Scientist: Our target is a phosphotransferase from Actinomycetes, or possibly one domain of it, and the binder is a 63-residue minibinder.

Target sequence: MPRVLGVGVDGDWAWLHTDALPGLSAVHPRWRASPQVAVPALGAGLRTLHDSLPVHSCPFDWSTASRLAKLAPARRAELGDSPPVDRLVVCHGDACSPNTILDDTGRCCGHVDFGNLGVADRWADLAVATLSLQWNFPDYPGQVRDDEFFAAYGVAPDPARIDYYRRLWQAEDDSSR

Starting binder: MRYEVNYLDQVRIDEENNIYTFYLRVDVYDDDDNLIDRWYRKVLVRATDGTGIIWFPLDRPSR

Structure prediction before any mutation:
Amino acid sequence: MPRVLGVGVDGDWAWLHTDALPGLSAVHPRWRASPQVAVPALGAGLRTLHDSLPVHSCPFDWSTASRLAKLAPARRAELGDSPPVDRLVVCHGDACSPNTILDDTGRCCGHVDFGNLGVADRWADLAVATLSLQWNFPDYPGQVRDDEFFAAYGVAPDPARIDYYRRLWQAEDDSSR
Amino acid sequence: MRYEVNYLDQVRIDEENNIYTFYLRVDVYDDDDNLIDRWYRKVLVRATDGTGIIWFPLDRPSR
Repeated sequence: MPRVLGVGVDGDWAWLHTDALPGLSAVHPRWRASPQVAVPALGAGLRTLHDSLPVHSCPFDWSTASRLAKLAPARRAELGDSPPVDRLVVCHGDACSPNTILDDTGRCCGHVDFGNLGVADRWADLAVATLSLQWNFPDYPGQVRDDEFFAAYGVAPDPARIDYYRRLWQAEDDSSR
Repeated sequence: MRYEVNYLDQVRIDEENNIYTFYLRVDVYDDDDNLIDRWYRKVLVRATDGTGIIWFPLDRPSR
């Protein structure tokens, strides 16, 4: 069991010191300077999360149905019909680049801020993760960036599911304002 | 303005893969030491035989 040796703040950064592997957010300048390493690591890291957490024993629900139920009816109607489930996994719930921790070898070693963690279609996480890549690695060519992410995750992109889950996520963000 | 990060707890969530969640709280104080904001952070780590510091954004940019 890892021990907490310290916690603190340094400028805009929080830190956690443990007898666990050191790491940096994927949006730390070290990794912003190396997108050819960070982007595949984000994909592989999310795949490991999805493969590691057991669906059948997860008590948390992040399903499309439960998310839609929290929206006003007009917002729900604007989204149209949800796509069929591809594969249920335990999703992070906010799988943005800042919320993924990379070790000094450039591999994912952790995640942050998974307060919405729950069982959902994996495309709910994949849509957010790839949208976040556009925001955090804008100078990395978009086609190469997305191809490397999906190859490391191990799935072909599904534009219809990506579009739907991005629109759902944005509708939720608009409603919480 | 002063920020504090506080360790609250940790939970092993997957014994086979040695995965732990750390629960932290960020407290924000004004210059008169009044608590003016508070939020929570969860850090999921696959523990190894190394030691070190995990760095992540203090605020939750969610992008």

Where is the site?

Colleague: Mostly along the target's strands and adjoining loops. The binder's fourth strand makes backbone hydrogen bonds within target Ala14 to Ser25, and its third within target Cys109 to Asp113. All structures and binding effects here are predictions, not measurements.

Scientist: The starting design is the current lead. I claim that Ile53Ser, Trp55Ser and Ser62Leu make a better binder. Agree?

Colleague: Disagree; predicted binding is worse. Binder Ile53 lies against target Trp15 and His17, and binder Trp55 against target Asp10, Trp13, Trp15 and Leu24. The variant has no reliable pose, but small polar serines probably leave this largely aromatic patch uncovered.

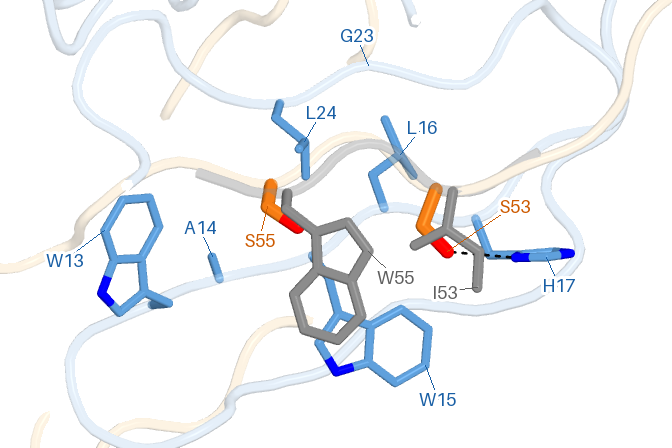
Trp55Ser and Ile53Ser near target Trp13, Trp15 and His17, with old side chains gray, new ones orange and target residues blue. Throughout, dashed lines are the polar contacts of just the one model drawn; the discussion ignores those that don't recur across predictions.

Scientist: Do Ile54Thr, Phe56Tyr and Arg63Ser compromise recognition?

Colleague: Yes, in the prediction. Binder Ile54 contacts target Ile101, while binder Phe56 meets target Ala14 and Val112. Hydroxyls may suit these nonpolar neighbors poorly, and serine may lose the binder tail's contact with target Trp135, though the new placement is uncertain.

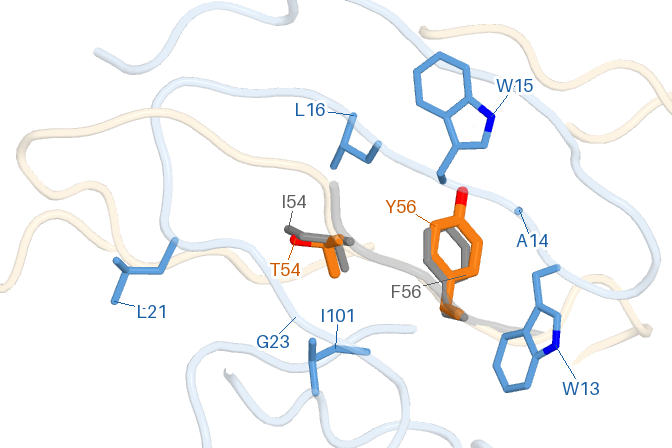
Phe56Tyr and Ile54Thr near target Ala14, Leu16 and Ile101.

Scientist: How would you describe the impact of Ile53Tyr with Phe56Tyr?

Colleague: Negative, by prediction. Both put larger, more polar side chains on the binder's fourth strand. Phe56Tyr recurs from the previous round, which makes it suspect, but it is not isolated and the geometry is unresolved.

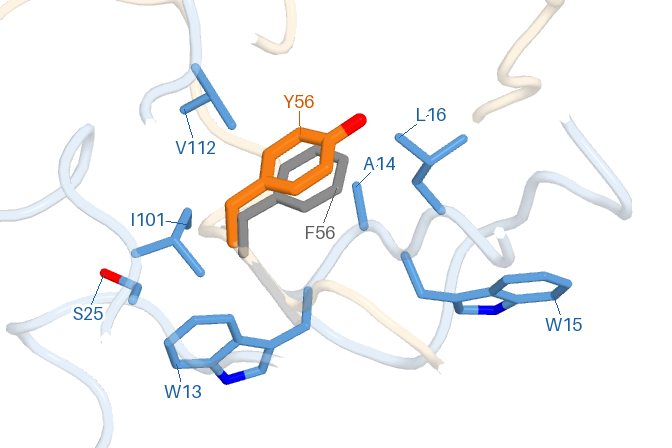
Phe56Tyr near target Ala14, Ile101 and Val112.

Scientist: True or false: Val5Asn, Tyr7Ile and Val43His change binding very little.

Colleague: False; computed binding deteriorates. The original first-strand pair covers target Val4 and Val7 through Val9, and binder Val43 touches target Leu16 and Val112. Polar asparagine and histidine plausibly match these greasy surfaces badly, although no dependable pose shows it.

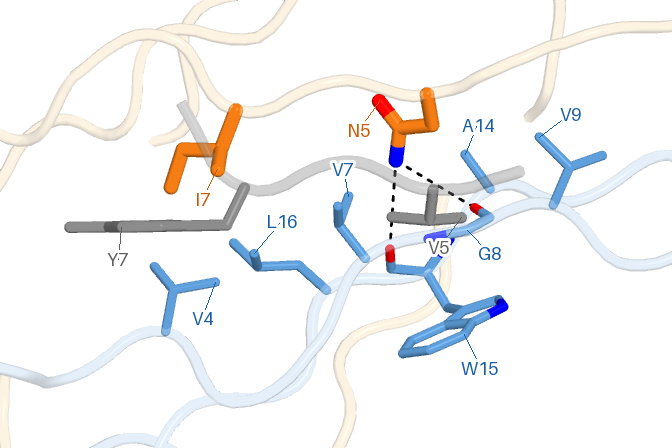
Val5Asn and Tyr7Ile near target Val4, Val7 and Val9.

Scientist: True or false: Phe22Asp, Ile53Thr and Phe56Glu would boost affinity.

Colleague: False; predicted affinity falls sharply. Binder Phe22, on the second strand, nestles among target Pro2, Val4, Leu16 and Thr18. The variant cannot be placed confidently, but replacing both phenylalanines with acids would likely put charge against hydrophobic surfaces.

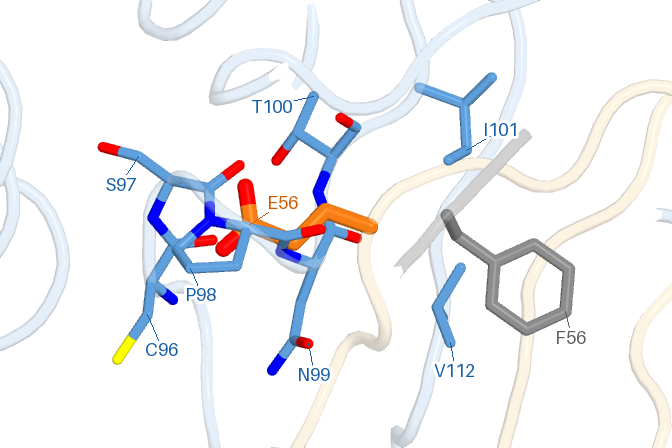
Phe56Glu, laid onto the current lead's pose, near target Pro98, Ile101 and Val112.

Scientist: What is the expected outcome of Val43Met, Ala47Phe and Gly52Ala?

Colleague: Likely impaired. Binder Gly52 hydrogen-bonds to the backbone of target Thr18 and Ala20, where even a methyl might crowd the pairing. Binder Ala47 already touches target Pro2. All three changes add bulk, and the resulting arrangement is unclear.

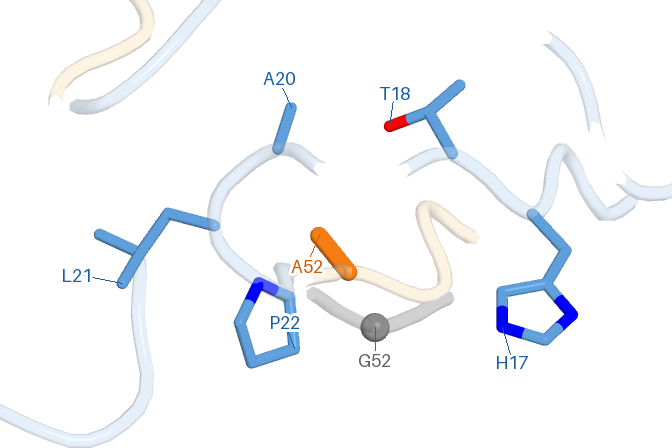
Gly52Ala, overlaid on the current lead's pose, near target Thr18 and Ala20.

Scientist: I claim that Lys42Thr, Thr48Val and Trp55Tyr beat the current lead. Agree?

Colleague: Agree; predicted binding is better, and this becomes the current lead. Binder Thr42, on the third strand, adds hydrogen bonds to the backbone of target Asp113 and Phe114. Binder Val48 rests on target Leu21. Binder Tyr55 loses target Asp10 but keeps a ring against target Trp13, Trp15 and Leu24. Any of these could contribute.

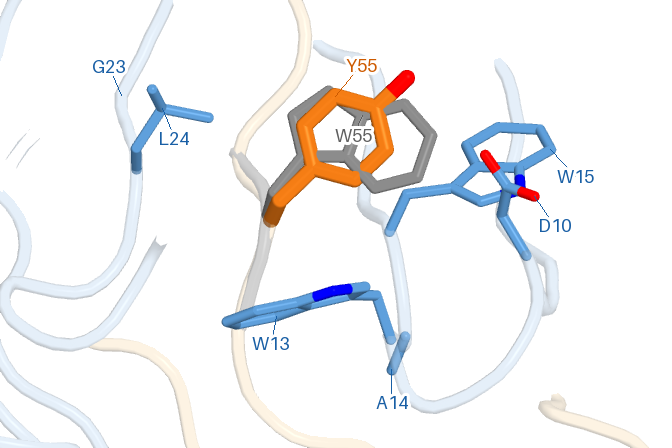
Trp55Tyr near target Trp13, Trp15 and Leu24.

Scientist: Do Asn6Thr and Val48Gly compromise recognition?

Colleague: No, modelled recognition improves greatly, and both carry forward. The binder's loop residue 48 trades side-chain contact with target Leu21 for a backbone hydrogen bond with target Asp19, perhaps through glycine's flexibility. Binder Val45 gains contact with target Ala20, although some nearby hydrogen bonds disappear. Binder position 6 only grazes target Val7 either way, but its contribution cannot be excluded.

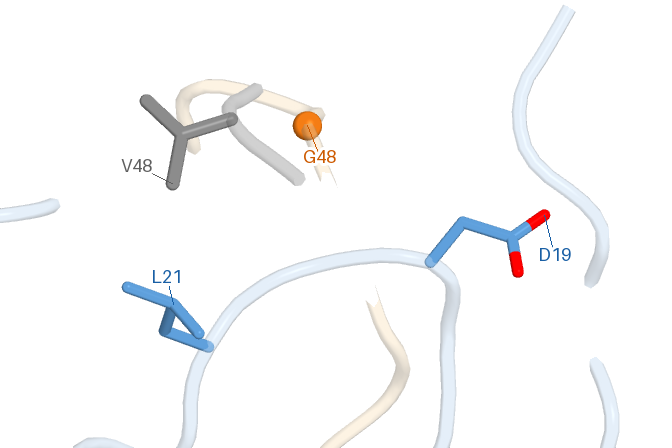
Val48Gly near target Asp19 and Leu21.

Scientist: What is the impact of Leu44Tyr, Tyr55Glu and Leu58Ile?

Colleague: Strongly negative, as computed. Binder Glu55 gains a hydrogen bond to target His28 but no longer covers target Trp15, while binder positions 44 and 58 keep their partners. Lost aromatic packing may be the cost, along with the vanished bond between binder Gly48 and target Asp19.

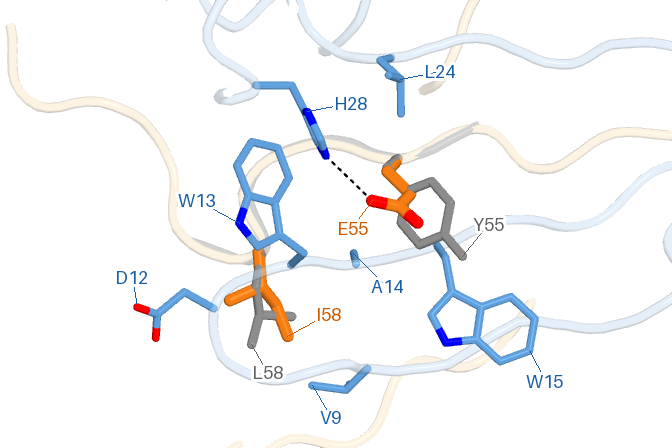
Tyr55Glu and Leu58Ile near target Trp13, Trp15 and His28.

Scientist: True or false: Arg41Lys, Leu44Ala and Ala47Val change binding very little.

Colleague: False; predicted binding improves, so all three join the current lead. Binder Lys41 preserves the salt bridge to target Asp113, and binder Val47 reaches target Asp19 as well as Pro2. Binder Ala44 gives up packing against target His111 but keeps their backbone bond, suggesting that bulk is dispensable there.

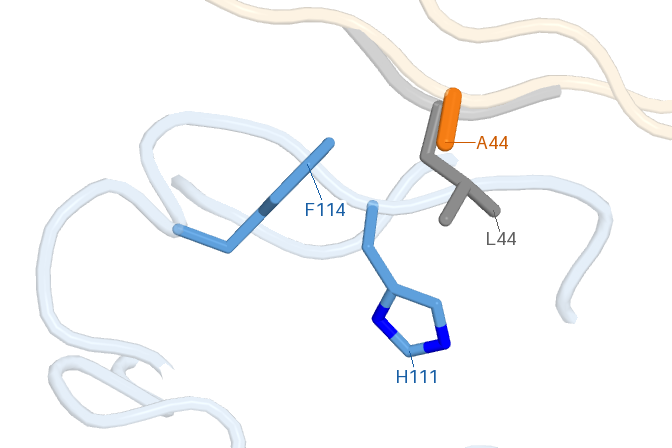
Leu44Ala near target His111 and Phe114.

Scientist: True or false: Tyr20Arg, Arg46Ser and Ile54Trp would raise affinity.

Colleague: False; expected affinity drops steeply. Binder Ile54 fits against target Pro22 and Ile101, where tryptophan may be too large. Binder Tyr20's contact with target Pro2 could also suffer. No trustworthy pose emerges to settle it.

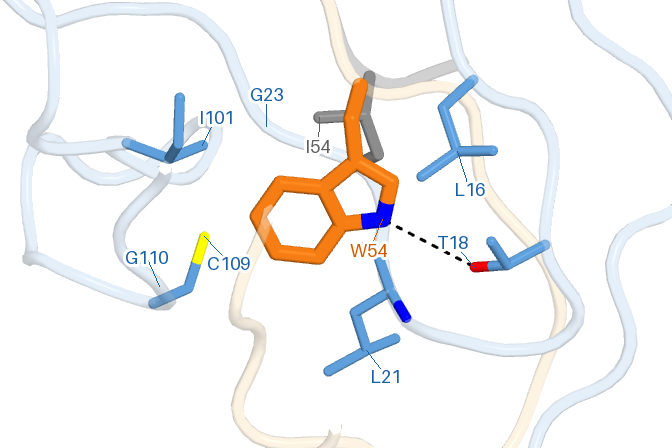
Ile54Trp near target Leu16, Leu21 and Ile101.

Scientist: Give me the expected outcome of Lys41Tyr with Phe56Ile.

Colleague: Likely much impaired. Binder Tyr41 still touches target Asp113 but cannot form the salt bridge. Binder Ile56 retains target Val112 while losing the ring's packing against target Ala14 and Trp15. Either loss could matter.

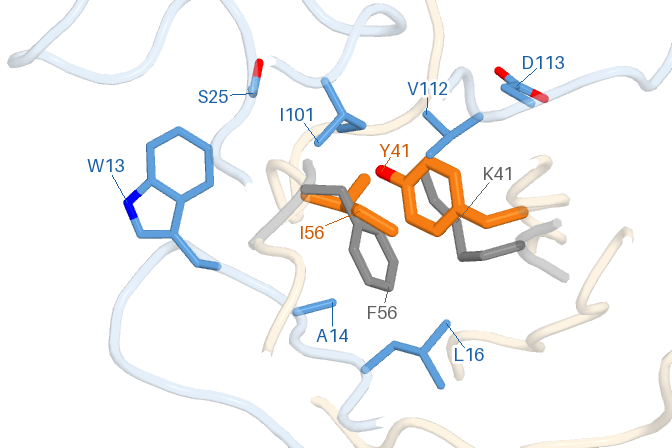
Phe56Ile and Lys41Tyr near target Ala14, Val112 and Asp113.

Scientist: My claim this round is that Val47Tyr, Phe56Trp and Arg63Asn make a better binder. Agree?

Colleague: Disagree; it is predicted to bind far worse. Its placement is uncertain, but larger rings may overfill the spaces at binder positions 47 and 56. Shortening binder Arg63 may also sacrifice contact with target Asp94 and Trp169.

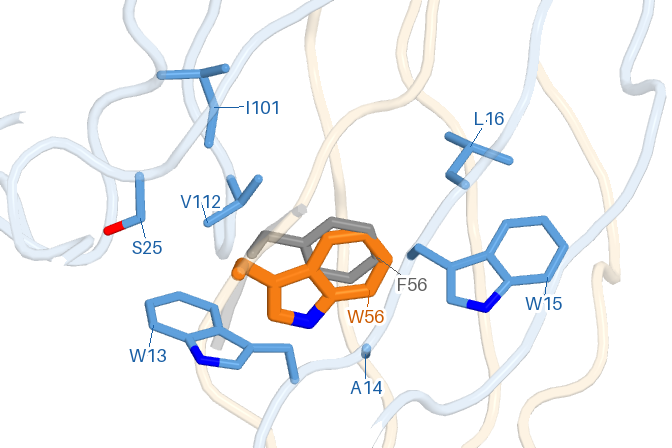
Phe56Trp near target Ala14, Trp15 and Val112.

Scientist: Do Val47Ala, Gly52Asp and Asp59Lys compromise recognition?

Colleague: Yes, severely, in the prediction. Binder Asp59 only brushes target Asp113, whereas binder Gly52 pairs closely with target Thr18 and Ala20. Aspartate would bring bulk and charge into that pairing, a plausible cause, though there is no firm structure to check.

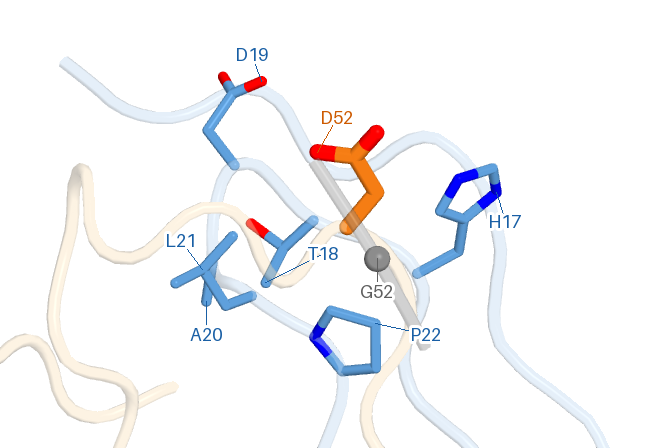
Gly52Asp, placed on the current lead's pose, near target Thr18, Asp19 and Ala20.

Scientist: How would you describe the effect of Tyr20Ile, Arg46Met and Ile54Val?

Colleague: Strongly negative, as modelled. The shorter binder Val54 keeps target Ile101 but loses Pro22, and binder Gln10 lets go of target Met1 and Pro2. A backbone bond from binder Met46 to target Cys109 apparently fails to compensate.

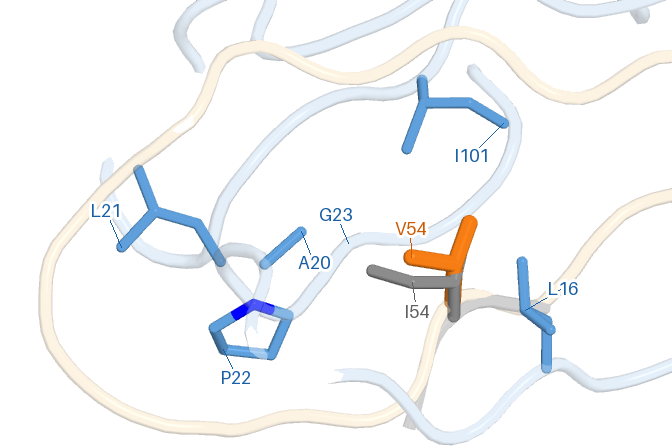
Ile54Val near target Leu16, Pro22 and Ile101.

Scientist: True or false: Tyr55Val with Pro61Tyr makes little difference.

Colleague: False; computed binding deteriorates greatly. Valine probably cannot cover target Trp15 and Leu24 as the ring does, and removing binder Pro61, beside target Asp113, may loosen the tail. How the variant sits remains unclear.

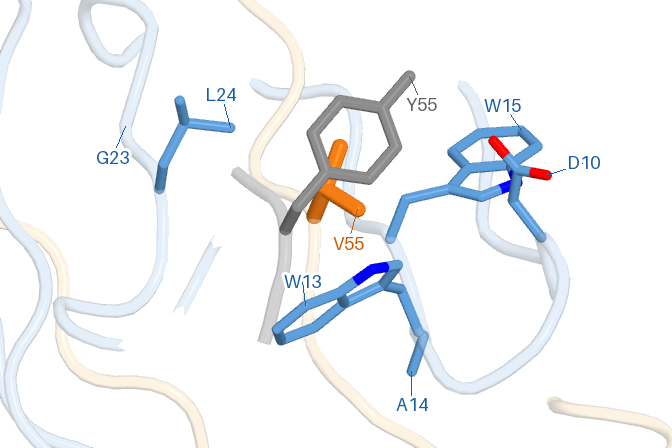
Tyr55Val, laid onto the current lead's pose, near target Trp15 and Leu24.

Scientist: True or false: Asp49Tyr with Ile54Leu would boost affinity.

Colleague: False; predicted affinity is far lower. Binder Leu54 packs against target Leu16, Pro22 and Gly23 but loses Ile101, suggesting that branching matters even at equal size. In the binder's loop, Tyr49 also keeps little of aspartate's contact with target Leu21.

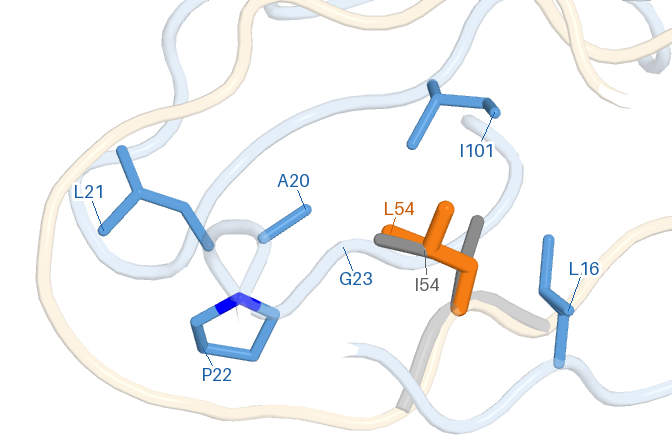
Ile54Leu near target Leu16, Pro22 and Ile101.

Scientist: What outcome is expected for Gln10Asn with Tyr55Phe?

Colleague: Likely much weaker binding. The shorter binder Asn10 loses contact with target Met1 and the hydrogen bond to target Pro2's backbone. Binder Phe55 keeps tyrosine's contacts, which points toward position 10, although the missing hydroxyl could still matter.

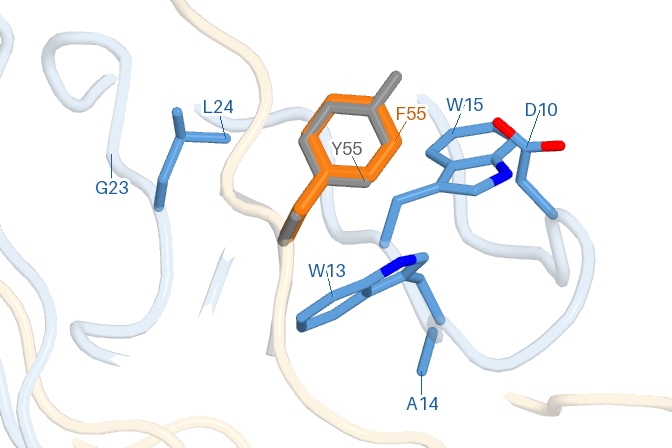
Tyr55Phe near target Trp15, Gly23 and Leu24.

Scientist: Which design is best overall?

Colleague: The current lead, from round ten, with far better predicted binding than the start and a confidently modelled interface. It carries Asn6Thr, Arg41Lys, Lys42Thr, Leu44Ala, Ala47Val, Thr48Gly and Trp55Tyr.

Its sequence: MRYEVTYLDQVRIDEENNIYTFYLRVDVYDDDDNLIDRWYKTVAVRVGDGTGIIYFPLDRPSR

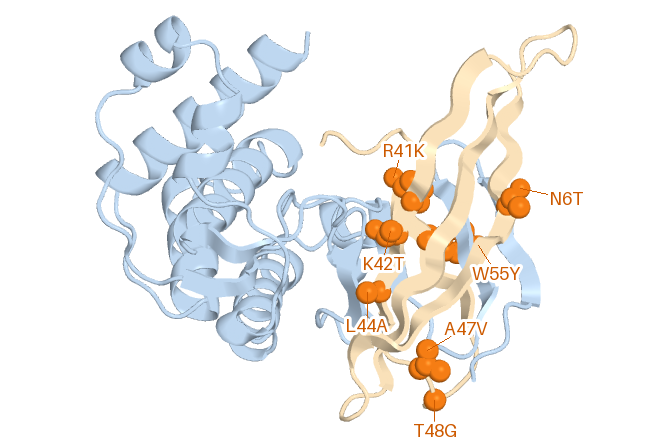
The whole final complex, with the target pale blue, the binder pale orange and side chains that differ from the start as orange spheres.

Scientist: So what does this target want from a binder?

Colleague: The changes come in groups, so individual preferences are inferred. The predictions favor backbone pairing supported by closely fitted hydrophobic side chains. On the binder's fourth strand, that means Gly52 for close approach, Ile53 against target Trp15 and His17, Ile54 against target Pro22 and Ile101, an aromatic such as Tyr55 over target Trp15 and Leu24, and Phe56 against target Ala14 and Val112.

Elsewhere on the binder, they favor Phe22 and Gln10 at the target's N-terminal stretch, a positive residue 41 and hydrogen-bonding Thr42 beside target Asp113, a small Ala44, and Val47 with a flexible Gly48 by target Asp19. They disfavor adding a side chain at binder position 52, resizing or reshaping 54 and 56, and putting small polar or acidic residues on the hydrophobic patches.